Side-chain swaps in a nanobody modelled against a PqqD family protein

The target was a PqqD family protein from Bacteroidota, possibly a single domain of it.

Target sequence: MRELLMRILRKKQNLVARRVGDEYILVPVVNKVAEMDKVYTLNEVGAFIWDQIDGKKTVDEIIQAVTHQYEVKRIIAQDDVINFIKKTENIILN

Starting nanobody, numbered sequentially along the chain: QVQLVESGGGLVQAGGSLRLSCAASGSISSAAPMGWYRQAPGKQRELVAAIRLSGRIDYADSVKGRFTLSRDNAKNTVYLQMNSLKPEDTAVYYCNVDTKDDYWGQGTQVTVSS

Structure prediction before any mutation:
Amino acid sequence: MRELLMRILRKKQNLVARRVGDEYILVPVVNKVAEMDKVYTLNEVGAFIWDQIDGKKTVDEIIQAVTHQYEVKRIIAQDDVINFIKKTENIILN
Amino acid sequence: QVQLVESGGGLVQAGGSLRLSCAASGSISSAAPMGWYRQAPGKQRELVAAIRLSGRIDYADSVKGRFTLSRDNAKNTVYLQMNSLKPEDTAVYYCNVDTKDDYWGQGTQVTVSS
Repeated sequence: MRELLMRILRKKQNLVARRVGDEYILVPVVNKVAEMDKVYTLNEVGAFIWDQIDGKKTVDEIIQAVTHQYEVKRIIAQDDVINFIKKTENIILN
Repeated sequence: QVQLVESGGGLVQAGGSLRLSCAASGSISSAAPMGWYRQAPGKQRELVAAIRLSGRIDYADSVKGRFTLSRDNAKNTVYLQMNSLKPEDTAVYYCNVDTKDDYWGQGTQVTVSS
């Protein structure tokens, strides 16, 4: 727990991001080919978390940003950020 | 300030279906976590189903495959479709909005007869 909060995450390269309706879609691209079976679909909150992953903020700072942006308790934001990191582990770097 | 109006409870035979509704009014983000808890006599209140910030829906193990939670963001309303009801589902069902201030509905009784 405490070790995770201090981590700084980066995005893997070779991702294409698109807004489709009310959702954001992340698609890995390998050798100029989109891997459509590995698509990540994000709502507005997920897209916000993704935008906070910049290679500079700690996970703790991302949680704080979510708490402020959406006016929710820290424990709520923490749960969602940690779950997001788990779901996207294949497209983020430590 | 948020107000919650629950509806759809009642008496149903085992194997039957009910649909609960919870309409939220007031200043509420469309992303606010919303869901349903229940409390049977002599038991603690337990989660039934909730939509989290990210859109993830968490269900209690006892209701997975039978209950479906959905949200209509235009109406700030969540619905709980309850199918294949069992006597064990008998409880008061409470709507919840989980922001920095917890909001709870008055509760609606669901009674499943054998």

All structures and binding effects described here came from computer prediction, not measurement.

The first variant carried Ser54→Asn in the nanobody's CDR2. Ser54 had no assignable contacts because the starting design could not be placed reliably on the target. The swap was computed to be unfavorable and was dropped. The placement remained uncertain, leaving no structural explanation.

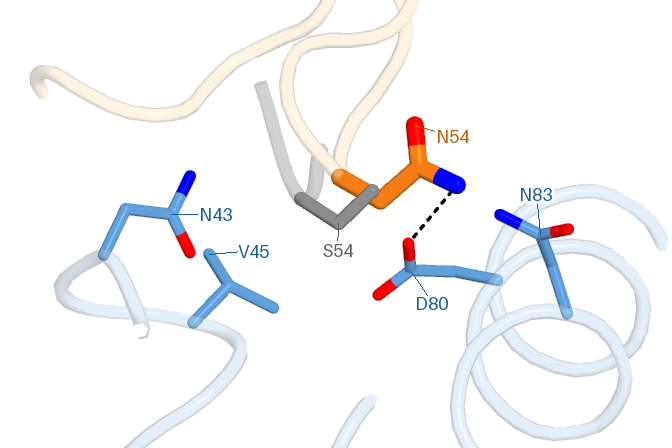
Ser54→Asn near target Asn43, Val45, Asp80 and Asn83, with the old side chain in gray, the new in orange and target residues in blue. These views use one predicted model apiece and draw its polar contacts as dashes; only those that persist from model to model count as bonds in the text.

The same serine in the starting design was next replaced through Ser54→Leu. This was predicted to boost binding, and the variant became the parent sequence. A defined complex emerged, with Leu54 lying against target Val45, Asp80 and Phe84 and its backbone hydrogen-bonded to target Asn43. Covering the nonpolar valine and phenylalanine probably gave the loop an anchor that serine and asparagine could not supply.

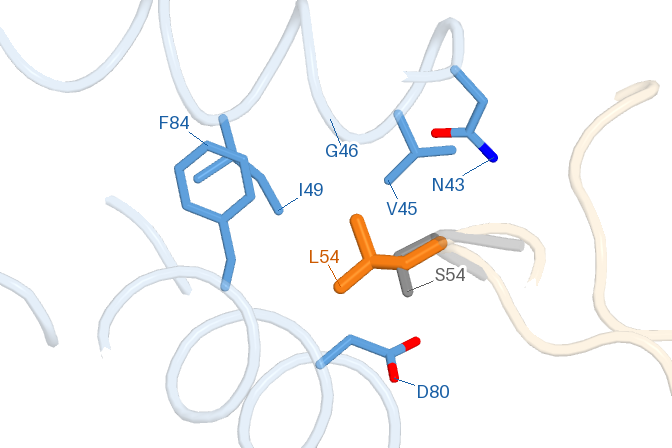
Ser54→Leu with target Asn43, Val45, Asp80 and Phe84.

Leu53→Met in CDR2 was then combined with Asp98→Glu in CDR3. Leu53 had nestled among target Val45, Tyr70, Val72, Ile76 and Asp80, with backbone hydrogen bonds to Asn43 and Asp80, while Asp98 rested on target Ile76. The pair was computed to be favorable, and both swaps entered the parent sequence. Met53 kept leucine's contacts and also reached target Val66, and Glu98 stayed on Ile76. Nanobody Pro33 now met Ile76 too, and the Leu54 backbone bonded to target Asp80. The longer, flexible methionine may have filled the hydrophobic pocket better, although neither swap was tested alone.

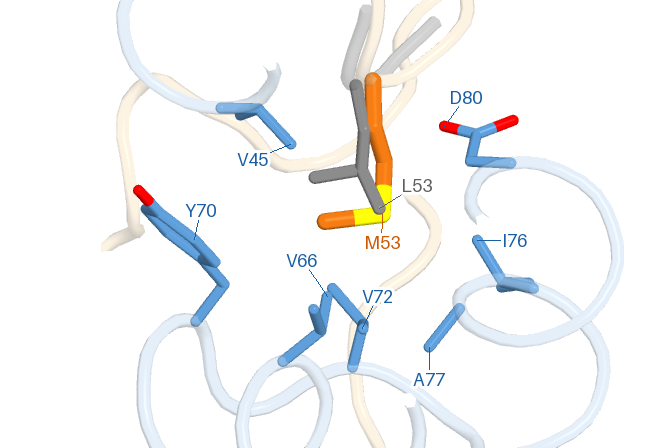
Leu53→Met with target Val45, Val66, Tyr70, Val72 and Ile76.

Met53→Asn altered the residue occupying that pocket. Binding was predicted to diminish sharply, and methionine was retained. The nanobody no longer had a dependable position on the target, plausibly because a short, polar amide could not fill such a nonpolar site.

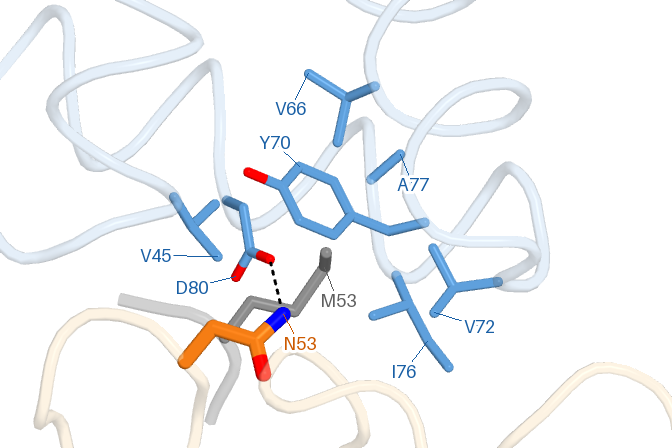
Met53→Asn with target Val45, Val66, Val72 and Ile76.

Lys100→Arg changed a CDR3 residue whose backbone was hydrogen-bonded to that of target Glu71. Predicted binding was essentially unchanged, so the parent sequence stood. Arg100 preserved the bond and added contact with Glu71, apparently to little benefit.

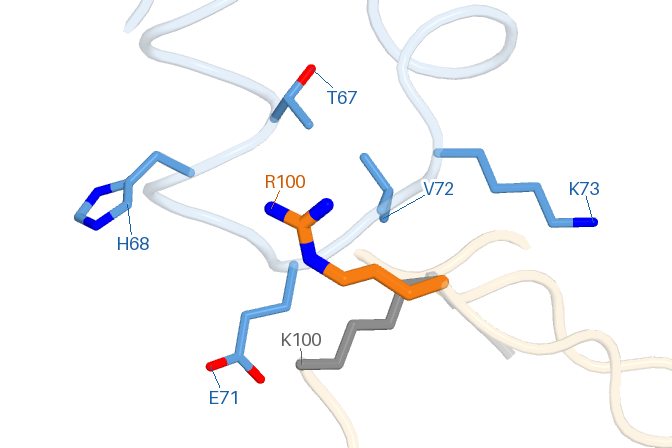
Lys100→Arg with target Glu71, Val72 and Lys73.

In CDR1, Ala31→Pro replaced a small residue lying against target Tyr70. The computed effect was unfavorable, and alanine stayed. Pro31 touched both Tyr70 and Val45, but Met53 lost target Val66 and the Leu54 backbone lost its bond to target Asp80. The rigid ring may have nudged CDR2 out of its seat.

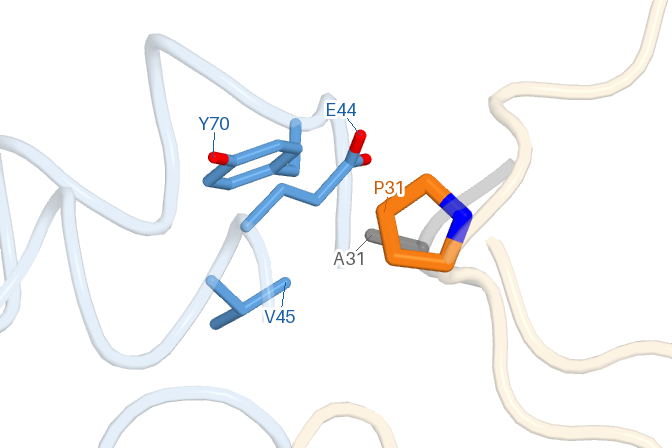
Ala31→Pro with target Glu44, Val45 and Tyr70.

Pro33→Ala, also in CDR1, trimmed a residue resting on target Ile76. It was predicted to diminish binding and was not kept. Ala33 made no consistent contact, Met53 parted from target Tyr70, and Leu54 lost its bond to target Asp80. Nanobody Ser29 and Ser30 gained hydrogen bonds to the target's Tyr70 backbone and Glu44, respectively, and nanobody Arg52 formed a salt bridge with target Asp79. These polar gains evidently did not offset the looser hydrophobic packing.

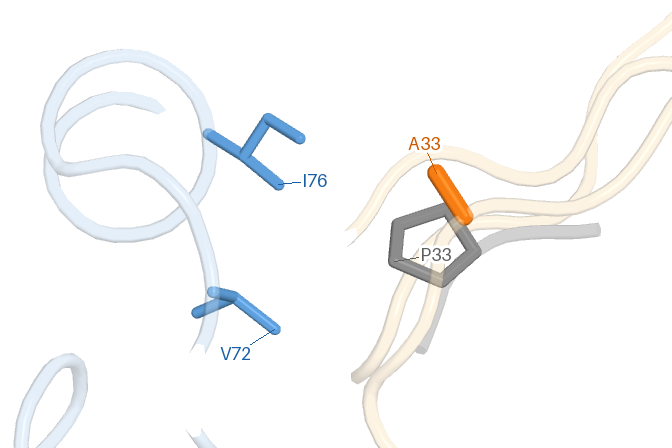
Pro33→Ala with target Val72 and Ile76.

Asp102→Thr removed a CDR3 carboxylate that formed a salt bridge with target Lys73. The swap was predicted to boost binding and joined the parent sequence. Thr102 hydrogen-bonded to Lys73, nanobody Glu98 took over the salt bridge, and nanobody Thr99 gained a main-chain hydrogen bond with the lysine's backbone. Removing a competing acid may have let CDR3 settle more closely along this target loop.

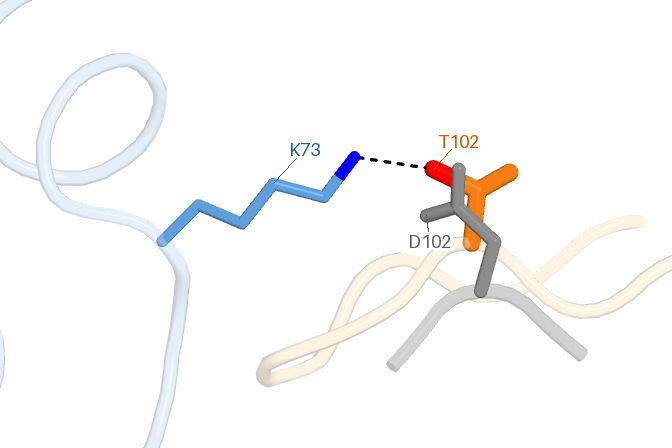
Asp102→Thr with target Lys73.

The next variant paired Ser30→Asp in CDR1 with Glu98→Val in CDR3. Ser30 had only grazed target Glu44, whereas Glu98 bridged to target Lys73 and leaned on Ile76. Together the swaps were computed to be unfavorable, and both were discarded. Asp30 found no stable partner, and Val98 touched Lys73 and Ile76 without the charge pairing. The lost salt bridge or repulsion between Asp30 and target Glu44 could have been responsible, but the effects were not separated.

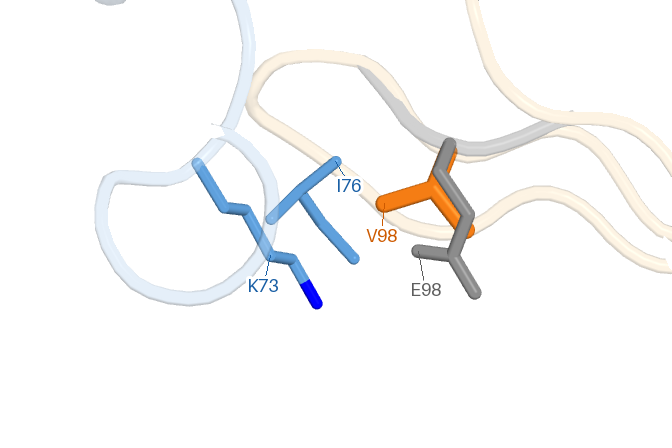
Glu98→Val with target Lys73 and Ile76.

Met53→Glu was then combined with Lys100→Arg, changing both the pocket residue and the backbone partner of target Glu71. This variant was predicted to diminish binding severely and was rejected. No reliable complex was obtained. Since Lys100→Arg alone had been neutral in an earlier parent sequence, the likely cause was placing a negative charge in a hydrophobic pocket beside target Asp80.

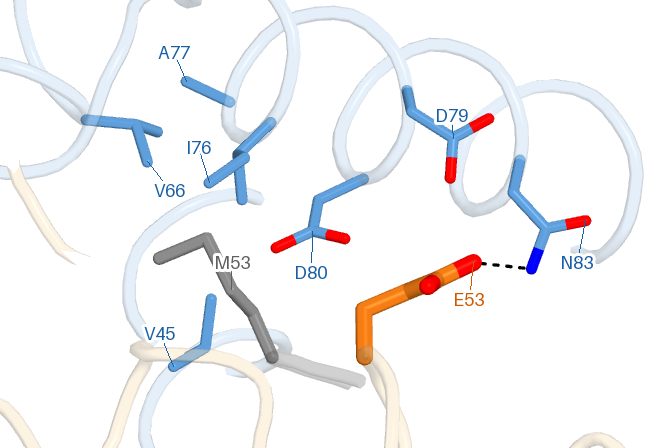
Met53→Glu with target Val45, Val66, Ile76 and Asp80.

Leu54→His replaced the side chain lying on target Val45, Asp80 and Phe84. The change was computed to be unfavorable, and leucine remained. His54 hydrogen-bonded to target Asp80 and Asn83 and still touched Phe84, but it gave up Val45 and the backbone bond to Asn43. Nanobody Arg52 came against target Asn83, while Arg56 lost its hydrogen bond to that residue. As with serine and asparagine, a polar side chain seemed less suited here than leucine.

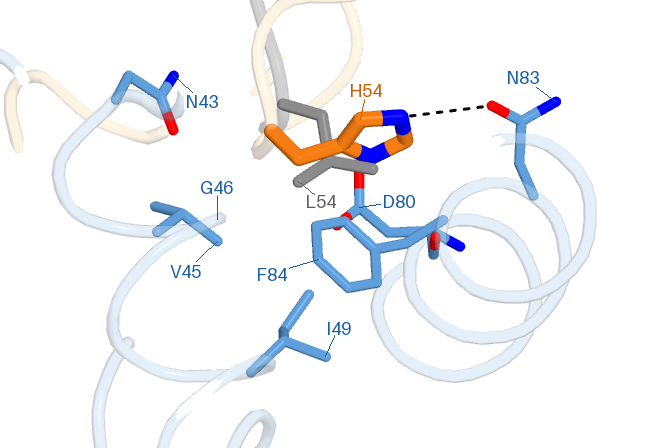
Leu54→His with target Val45, Asp80, Asn83 and Phe84.

Met53→Tyr put an aromatic ring in place of the chain that reached target Val66. A large loss of binding was predicted, and the swap was abandoned. The docking became uncertain, suggesting that the pocket could not accommodate a bulky, rigid ring with a polar tip.

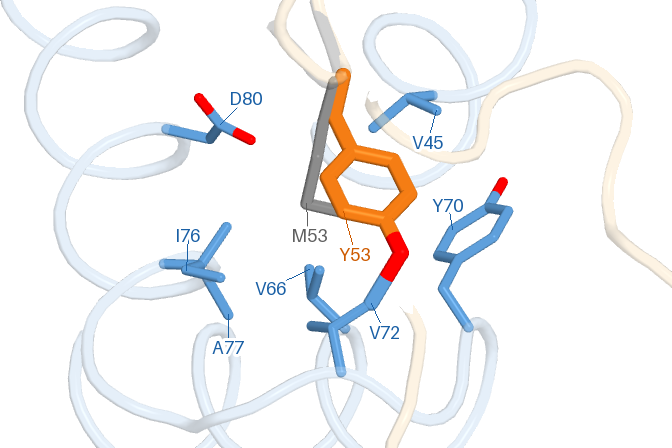
Met53→Tyr with target Val45, Val66, Tyr70 and Ile76.

Arg52→His changed a CDR2 residue that only brushed target Asp80. The computed effect was negligible, and arginine was kept. His52 made similarly faint contact with target Asp79 and Asp80, implying that arginine's charge contributed little.

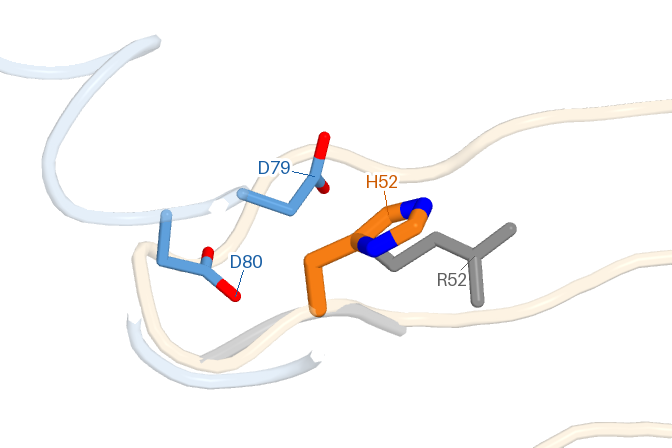
Arg52→His with target Asp79 and Asp80.

Thr102→Ser removed a methyl group from the residue hydrogen-bonded to target Lys73. It left predicted binding about level, and the parent sequence kept threonine. Ser102 made the same bond, so the hydroxyl appeared sufficient.

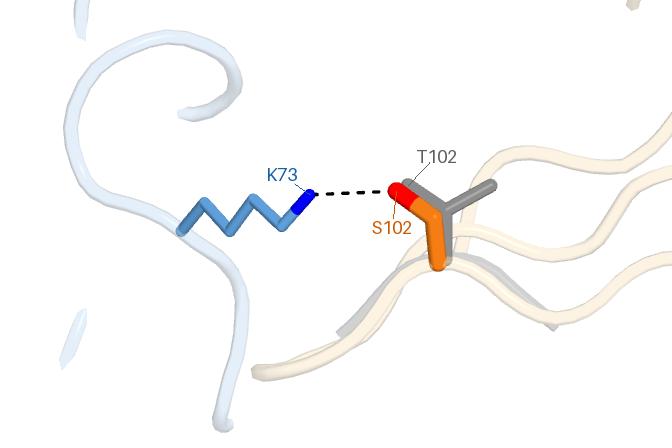
Thr102→Ser with target Lys73.

Thr99→Val altered the CDR3 residue paired with the backbone of target Lys73. Binding was predicted to diminish, so threonine stayed. Val99 retained the main-chain bond, and the contacts did not account for the decline.

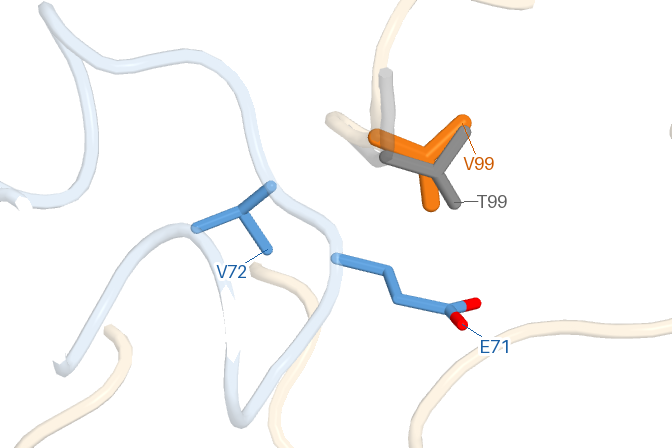
Thr99→Val with target Glu71 and Val72.

Arg52→Tyr revisited the position that skimmed target Asp80. This swap was computed to be unfavorable and was set aside. Tyr52 also made only marginal contact, and nanobody Arg56 lost its hydrogen bond to target Asn83. Because histidine had been tolerated, the larger ring may have disturbed the neighboring part of CDR2.

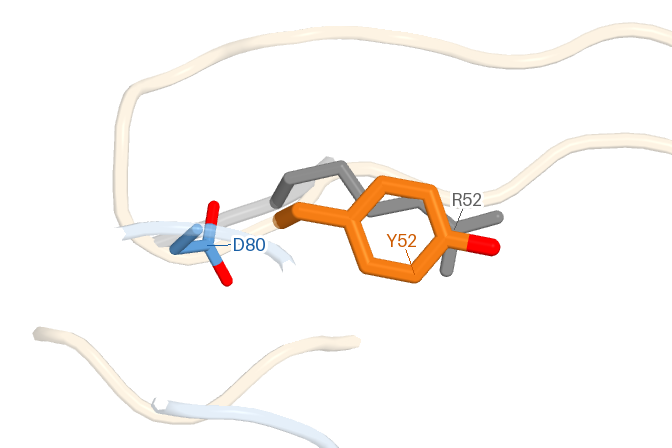
Arg52→Tyr with target Asp80.

Lys100→Glu reversed the charge of a residue that lay against target Glu71 and bonded to its backbone. No appreciable change in binding was predicted, and lysine remained. Glu100 kept both interactions. With lysine, arginine and glutamate performing alike, this position probably acted mainly through its backbone.

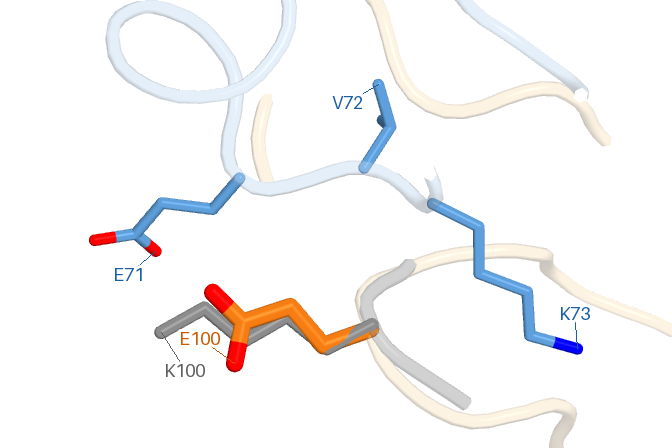
Lys100→Glu with target Glu71, Val72 and Lys73.

Ser29→Leu enlarged a CDR1 residue in contact with target Tyr70. It was predicted to diminish binding and was not adopted. Leu29 still touched Tyr70 and gained no new partner, leaving the reason unclear.

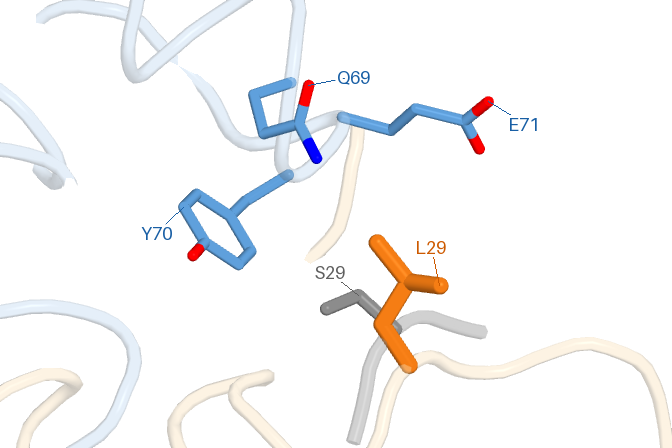
Ser29→Leu with target Gln69, Tyr70 and Glu71.

The best design overall carried Leu53→Met, Ser54→Leu, Asp98→Glu and Asp102→Thr. It was computed to be far more favorable than the starting nanobody, although confidence in its modelled interface was only moderate.

Final sequence: QVQLVESGGGLVQAGGSLRLSCAASGSISSAAPMGWYRQAPGKQRELVAAIRMLGRIDYADSVKGRFTLSRDNAKNTVYLQMNSLKPEDTAVYYCNVETKDTYWGQGTQVTVSS

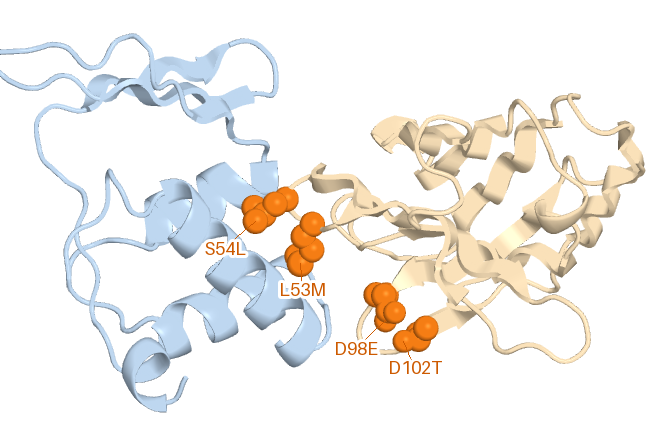
The final complex, with the target in pale blue, the nanobody in pale orange and side chains that differ from the start as orange spheres.

The predictions favored a binder anchored by adjacent hydrophobic residues in CDR2. Position 53 called for a nonpolar, nonaromatic side chain such as methionine among target Val45, Val66, Tyr70, Val72 and Ile76, and position 54 for leucine over target Val45 and Phe84. Their backbones bonded to target Asn43 and Asp80, with nanobody Arg56 reaching target Asn83 nearby. In CDR1, the models preferred small Ser29 and Ala31 against target Tyr70, and Pro33 against Ile76. In CDR3, they favored backbone pairing from Thr99 and position 100 to target Lys73 and Glu71, with Glu98 and a small hydroxyl-bearing residue at 102 engaging Lys73. Charge mattered little at position 100.

The choices to avoid, according to the predictions, were chiefly polar, charged or aromatic residues at 53, followed by polar residues at 54, leucine at 29, proline at 31, alanine at 33, tyrosine at 52, valine at 99 and aspartate at 102. Extra hydrogen bonds or salt bridges were not predicted to help when they came at the expense of the hydrophobic anchor.